# Mutations at the interface of a nanobody and a VapC family toxin

The target was a VapC family toxin from a type II toxin-antitoxin system of Sphaerotilaceae, and the sequence used may represent a single domain of the protein. The site on it was largely helical, with adjoining loops.

Target sequence: MNVLTLDASAAAAWLLPDEASDAADLLYQQVLGQQTRLQAPGLWSWEVGNLLRMAARRGRLSDADCTQAIAQLGRAQVQLEGPPDEARMQTTLTLARQAVLTYYDASYLEQALRTGTGLATKDSALRQAALRAGVPCIPL

Starting nanobody sequence: EVQLVESGGGLVQAGGSLRLSCAASGSIGRINNSGWYRQAPGKQRVVVASIFEGGLIVYSNSVKGRFTISRDNAKNTVYLQMNSLKPEDTAVYYCWLVDELDNAYWGQGTQVTVSS

In silico complex, binder last:
């Protein structure tokens, strides 16, 4: 059983038709087939909610599309972590500075490092930071 | 070309200890980031310990408290002290380094086998 840390950019490939890819579809099928389990920091849900709202404002999705997208995310059963304690916040902030990442991006890298998982992201800065930290990134 | 050489792997009984080391086969710049990952048969590779330029060390939960990563900057060598070993720690262990010029290097791996 593979466990991967997932960010919002990776989820966008499932939710936005104009961002679809064969690699993202394969990951989604592996998750539905229970070959891969997904996790993320709790902030992921907020980022995905904003992603859907912005897509709707820009005419990329209807309101009905957004409702369906939430259902599609539910089928992936992404395991969300609760809020970080002070020690995790300190580590994440230090990691963000050293890896030249936003705090949000560093929280994904911190979880992958702490839990010993790979990372699913389309964000180039996060992918580069992960490579420099020895965290494998899944093709998307 | 420069390659990393891991050493210190082997067979050990559960509860035992091993010390892995990783050194470059040639000249490299000062190490900025370094770490160890492992891969057991049929499993994805996972990072177990990382040490960053500013001294931040991050351990995976599976090894925290039992493993200690360190480095000797004068020798450009990275170590992994593995204590209280469990059968679940059985894997090929790989080191990686990123130097001050942003060159990345990976090792070929060393087998660690922990018998019950």
């Amino acid at each position: 059983m593979n466990v991967l840390t997932l960010d919002a950019s990776a989820a966008a490939a499932w939710l936005l038709p104009d961002e679809a890819s064969d690699a993202a579809d394969l990951l989604y099928q592996q998750v539905l087939g229970q070959q891969t389990r997904l996790q993320a920091p709790g902030l992921w849900s907020w980022e995905v909610g904003n992603l859907l709202r912005m897509a709707a404002r820009r005419g990329r999705l209807s309101d009905a599309d957004c409702t369906q997208a939430i259902a599609q995310l539910g089928r992936a059963q992404v395991q969300l972590e609760g809020p970080p304690d002070e020690a995790r916040m300190q580590t994440t902030l230090t990691l963000a500075r050293q890896a030249v990442l936003t705090y949000y991006d560093a929280s994904y890298l911190e979880q992958a490092l702490r839990t010993g998982t790979g990372l699913a992201t389309k964000d180039s800065a996060l992918r580069q930071a992960a490579l420099r930290a020895g965290v494998p990134c899944i093709p998307l | 070309e420069v390659q990393l050489v891991e050493s210190g792997g082997g067979l050990v009984q559960a509860g035992g200890s091993l010390r892995l080391s990783c050194a470059a086969s040639g000249s490299i710049g000062r190490i900025n980031n370094s770490g160890w990952y492992r891969q057991a048969p049929g499993k994805q590779r996972v990072v177990v310990a990382s040490i960053f330029e500013g001294g931040l060390i991050v351990y995976s939960n599976s090894v925290k408290g039992r493993f200690t990563i360190s480095r000797d900057n004068a020798k450009n060598t990275v170590y992994l002290q593995m204590n209280s070993l469990k059968p679940e720690d059985t894997a090929v262990y790989y080191c990686w380094l990123v130097d001050e010029l942003d060159n990345a290097y990976w090792g070929q791996g060393t087998q660690v086998t922990v018998s019950s």

Every structure and binding outcome described here was computed rather than measured. Residues were numbered sequentially along each chain, not by an antibody scheme.

In the starting model, the binder's CDR2 residues F52, L56 and V58 lay against a helical surface formed by target T91, T94, L95, L113 and A133. In CDR3, W96, V98 and D102 gathered around target R132. The binder's framework also took part, with Q44 meeting target N2 and V3, V46 meeting G116, V47 meeting G134 and V135, and N61 meeting R114. Each candidate was compared with the parent sequence, meaning the best design at that point.

## W to N at position 96

The prediction was that W to N at position 96 may render the binder far less potent at binding than the parent sequence. This CDR3 tryptophan had rested against target R132, A133 and G134, where a helix gave way to a loop. With asparagine, the binder could not be placed reliably, probably because a small amide could not replace the broad surface of the indole ring.

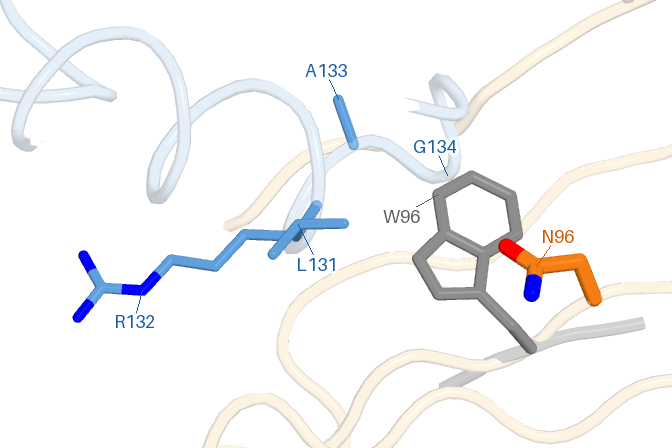
W to N at position 96, with the old side chain in gray, the new one in orange, and target L131, R132, A133 and G134 in blue. Each close-up shows one of several predicted models, with close polar atoms joined by dashes; the description keeps to bonds found in a majority of the models.

## L to I at position 56

For predicted binding, L to I at position 56 was harmful. The CDR2 leucine had contacted target T91, T94 and L95, whereas the isoleucine candidate had no dependable binding mode. The two residues are equally large and similarly hydrophobic, which suggested that shape mattered: isoleucine branches nearer the backbone and may have fitted the helix less well.

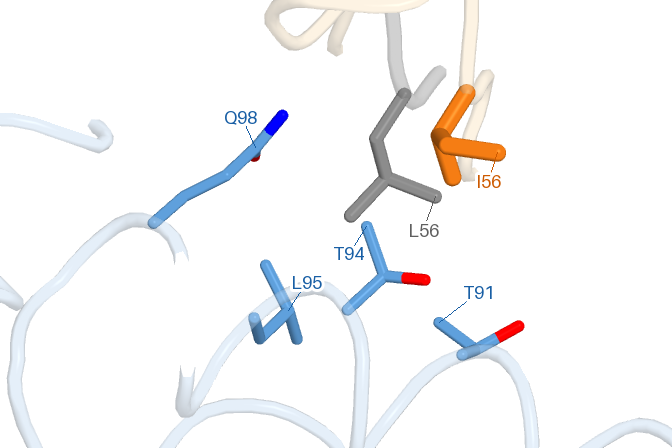
L to I at position 56, beside target T91, T94, L95 and Q98.

## F to E at position 52

For F to E at position 52, the computed call was far worse. The CDR2 phenylalanine had sat among target L95, L113 and A133, all nonpolar, and its replacement left the complex without a convincing arrangement. Burying a carboxylate there would presumably have stripped it of water without supplying a partner charge.

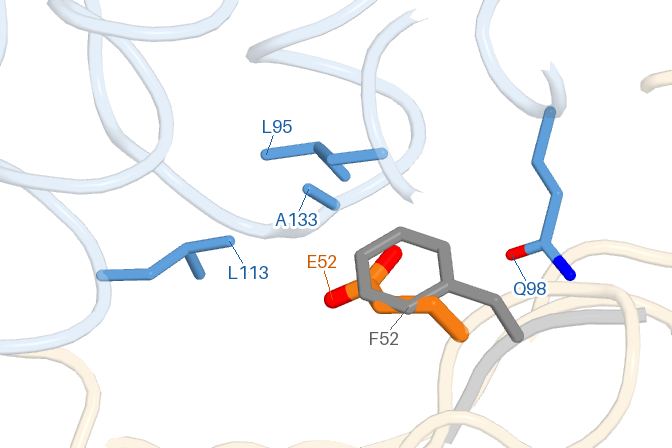
F to E at position 52, with target L95, Q98, L113 and A133.

## V to I at position 58

When V to I at position 58 was introduced, the models showed tighter binding. Valine at this CDR2 position had reached only target L113, while isoleucine also reached T91 and L95. Elsewhere, binder N61 gained packing against target R114. The extra carbon seemed to extend the hydrophobic contact while preserving valine's branching, and this candidate became the parent sequence.

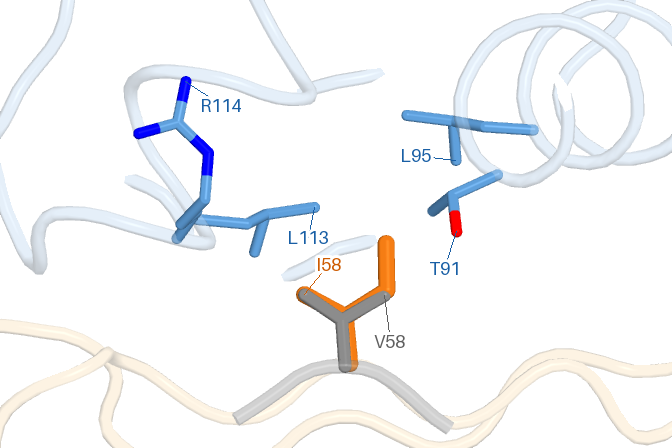
V to I at position 58, near target T91, L95, L113 and R114.

## F to D at position 52

In summary, F to D at position 52 was a large predicted setback. The ring's contacts with target L95, L113 and A133 gave way to an uncertain placement of the binder. Aspartate thus behaved like glutamate, although neither candidate separated the cost of adding a charge from that of losing the ring.

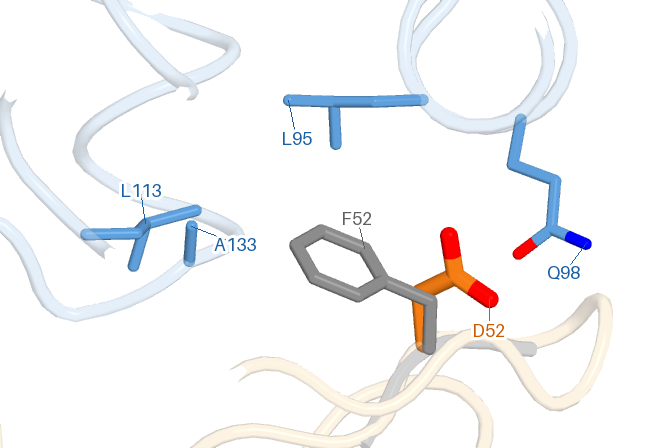
F to D at position 52, laid onto the earlier design's pose, with target L95, Q98, L113 and A133.

## L to R at position 56

L to R at position 56 was expected to make the binder much less potent at binding. In the parent sequence, leucine lay on target T94 and L95, but no trustworthy complex emerged with arginine. A long, charged side chain was probably ill suited to this uncharged stretch of helix.

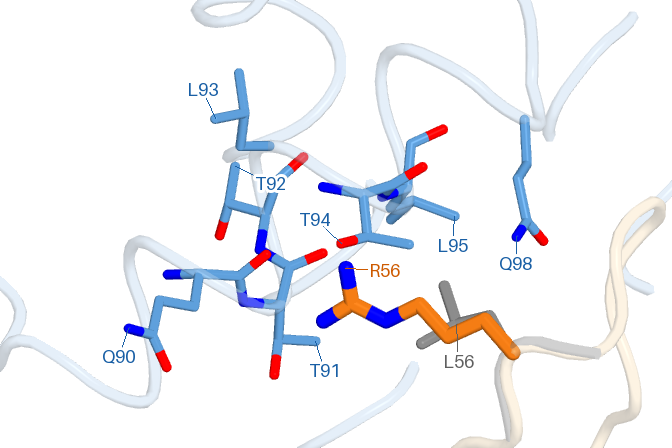
L to R at position 56, laid onto the earlier design's pose, alongside target Q90 to L95 and Q98.

## A to Q at position 104

For modelled binding, A to Q at position 104 was beneficial. The CDR3 alanine had made no consistent contact, while glutamine just grazed target L131 and R132. Binder I58 meanwhile lost its contact with target L95. The longer polar side chain may have suited the rim of the interface, but these contacts did not fully explain the gain. The mutation was carried forward with I58.

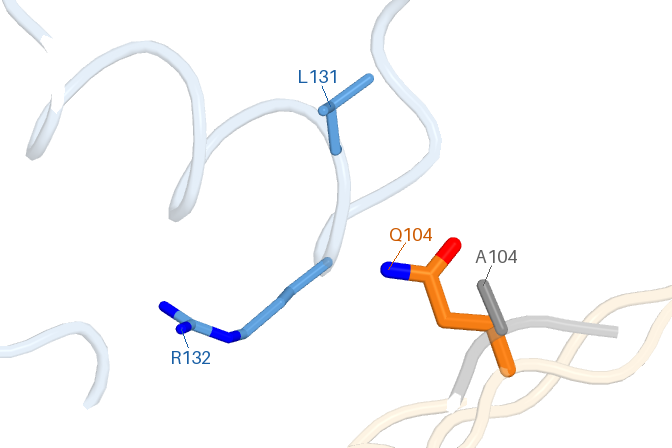
A to Q at position 104, near target L131 and R132.

## Q to G at position 104

The computed verdict on Q to G at position 104 was worse binding. Glycine gave up the light contact with target L131 and R132. Two CDR2 hydrogen bonds present in the parent sequence also disappeared, from binder S50 to the backbone of target A133 and from the backbone of binder G54 to target Q98. Glycine's flexibility may have unsettled the fit beyond its own loop, and Q104 was retained.

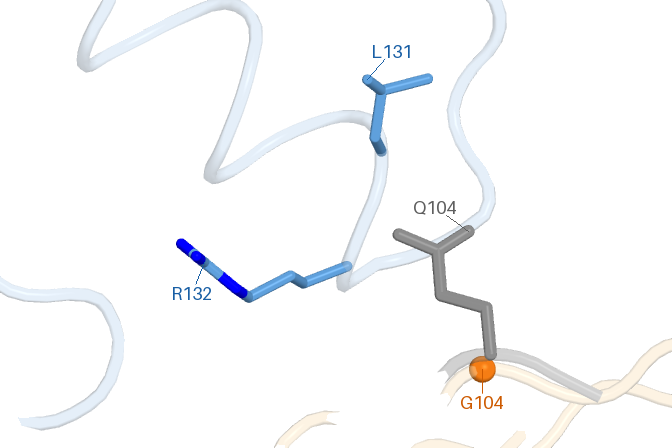
Q to G at position 104, with target L131 and R132.

## S to F at position 50

Introducing S to F at position 50 led to much looser predicted binding. The CDR2 serine had formed a hydrogen bond with the backbone of target A133, and the phenylalanine candidate had no well-defined position on the target. The mutation removed the hydroxyl and probably crowded a space suited to a small residue.

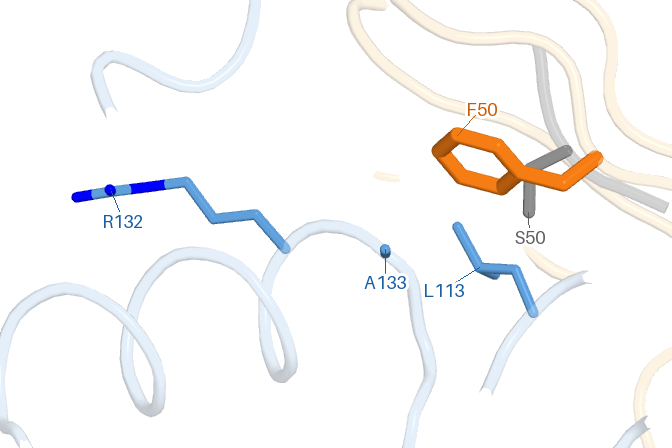
S to F at position 50, beside target L113, R132 and A133.

## L to Y at position 56

L to Y at position 56 amounted to a major setback in the predictions. Where leucine had fitted against target T94 and L95, tyrosine yielded no reliable complex. Its rigid, hydroxyl-bearing ring was apparently a poor substitute for a compact aliphatic side chain.

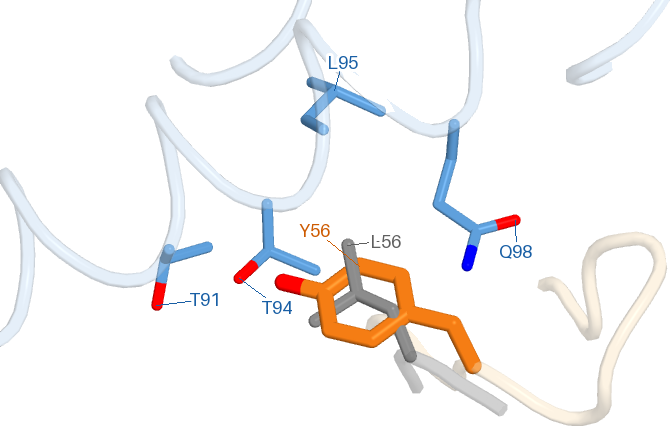
L to Y at position 56, with target T91, T94, L95 and Q98.

## N to D at position 33

The models suggested that N to D at position 33 may leave the binder far less potent at binding. The CDR1 asparagine had made a hydrogen bond to the backbone of target R132, and aspartate instead formed a salt bridge with that arginine. Binder Q104 gained a hydrogen bond to the backbone of target L131, but binder S50 and G54 lost theirs to target A133 and Q98. One reading was that the new charge pair shifted the binder at the expense of CDR2.

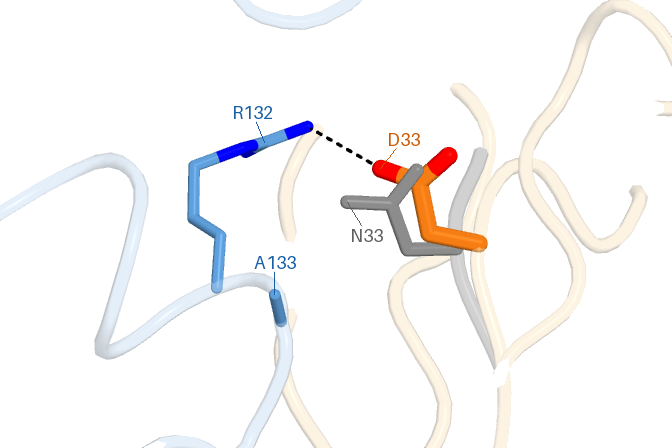
N to D at position 33, near target R132 and A133.

## L to H at position 56

For computed binding, L to H at position 56 was very harmful. The candidate could not be confidently positioned once leucine's contact with target T94 and L95 was replaced. Histidine, tyrosine and arginine had each cost more than isoleucine, consistent with a surface that preferred aliphatic side chains, and leucine's shape in particular.

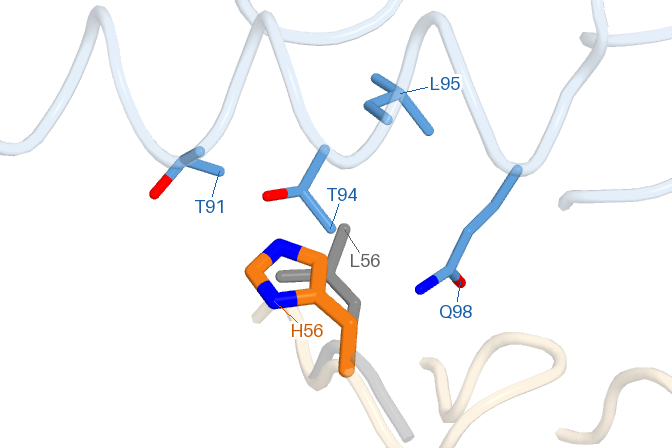
L to H at position 56, laid onto the earlier design's pose, with target T91, T94, L95 and Q98.

## E to P at position 53

For E to P at position 53, the predicted call was better. Both residues at this CDR2 position only brushed target Q98, and the contact changes lay elsewhere. Binder F52 gained contact with target A99, and the backbone of binder G55 formed a hydrogen bond to target Q98. Binder N33 exchanged its hydrogen bond to target R132 for packing against it. Proline restricts the backbone and may have held the loop in a favorable shape, though removal of the charge could also have helped. P53 joined I58 and Q104 in the parent sequence.

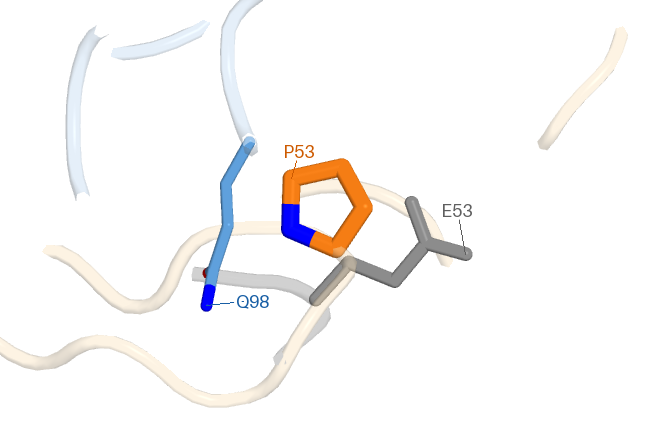
E to P at position 53, beside target Q98.

## I to N at position 58

With I to N at position 58 introduced, modelled binding became far looser. Isoleucine had contacted target T91, L113 and, in this parent sequence, L95 again, whereas asparagine left the binding mode unresolved. Because the two side chains are similar in size, the loss of hydrophobic character was the likeliest cause.

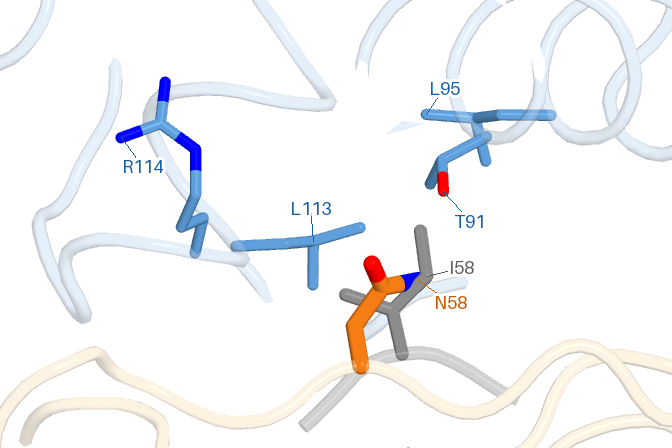
I to N at position 58, with target T91, L95, L113 and R114.

## D to N at position 102

On balance, D to N at position 102 was a neutral change in the predictions. The CDR3 aspartate had formed a salt bridge with target R132, while asparagine made only a glancing contact. The charge pair apparently added little, as often happens when water competes for both partners. The parent sequence kept D102.

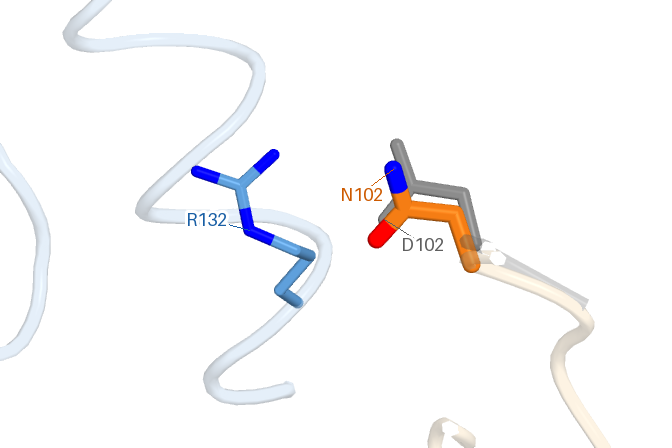
D to N at position 102, near target R132.

## Y to W at position 59

Y to W at position 59 was predicted to render the binder far less potent at binding. Both tyrosine and tryptophan at this CDR2 position made only marginal contact with target L113 and R114, so the contacts did not account for the result. The larger ring may have disturbed the nanobody's own packing, and the mutation was not kept.

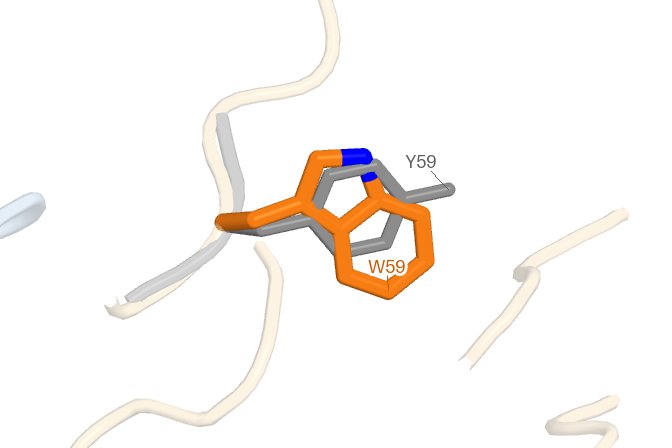
Y to W at position 59, with no target residue close enough to be drawn.

## The final design and the preferences of the site

The best design combined V to I at position 58, A to Q at position 104 and E to P at position 53. It was predicted to bind far better than the starting nanobody, and its interface was modelled with confidence.

Final nanobody sequence: EVQLVESGGGLVQAGGSLRLSCAASGSIGRINNSGWYRQAPGKQRVVVASIFPGGLIIYSNSVKGRFTISRDNAKNTVYLQMNSLKPEDTAVYYCWLVDELDNQYWGQGTQVTVSS

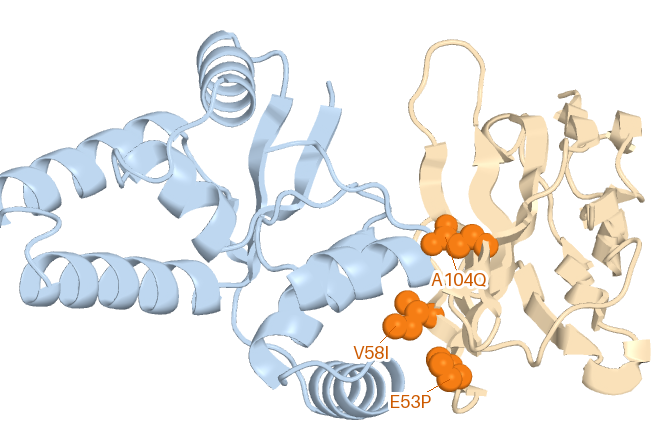
The whole final complex, with the target in pale blue, the binder in pale orange and the side chains that differ from the start as orange spheres.

The predictions favored a closely fitted hydrophobic CDR2 face over target L95 and L113, with phenylalanine at binder position 52, leucine at 56 and isoleucine at 58. Around target R132, A133 and G134, they favored a broad tryptophan ring at binder position 96, a small hydrogen-bonding serine at 50 and a neutral asparagine at 33. Proline at binder position 53 and glutamine at 104 helped despite little direct contact. In the final model, the backbone of binder G54, G55 and L56 formed hydrogen bonds to target Q98, while framework V46, V47 and N61 supplied further contacts whose importance was not tested.

The predictions disfavored charged or polar replacements at the binder's hydrophobic positions, altered branching at 56, larger side chains at 50 and 59, and glycine at 104. They also gave little reason to pursue salt bridges with target R132, since removing one was neutral and adding one accompanied a large loss. What they favored was well-shaped nonpolar packing, supported by hydrogen bonds involving the backbone.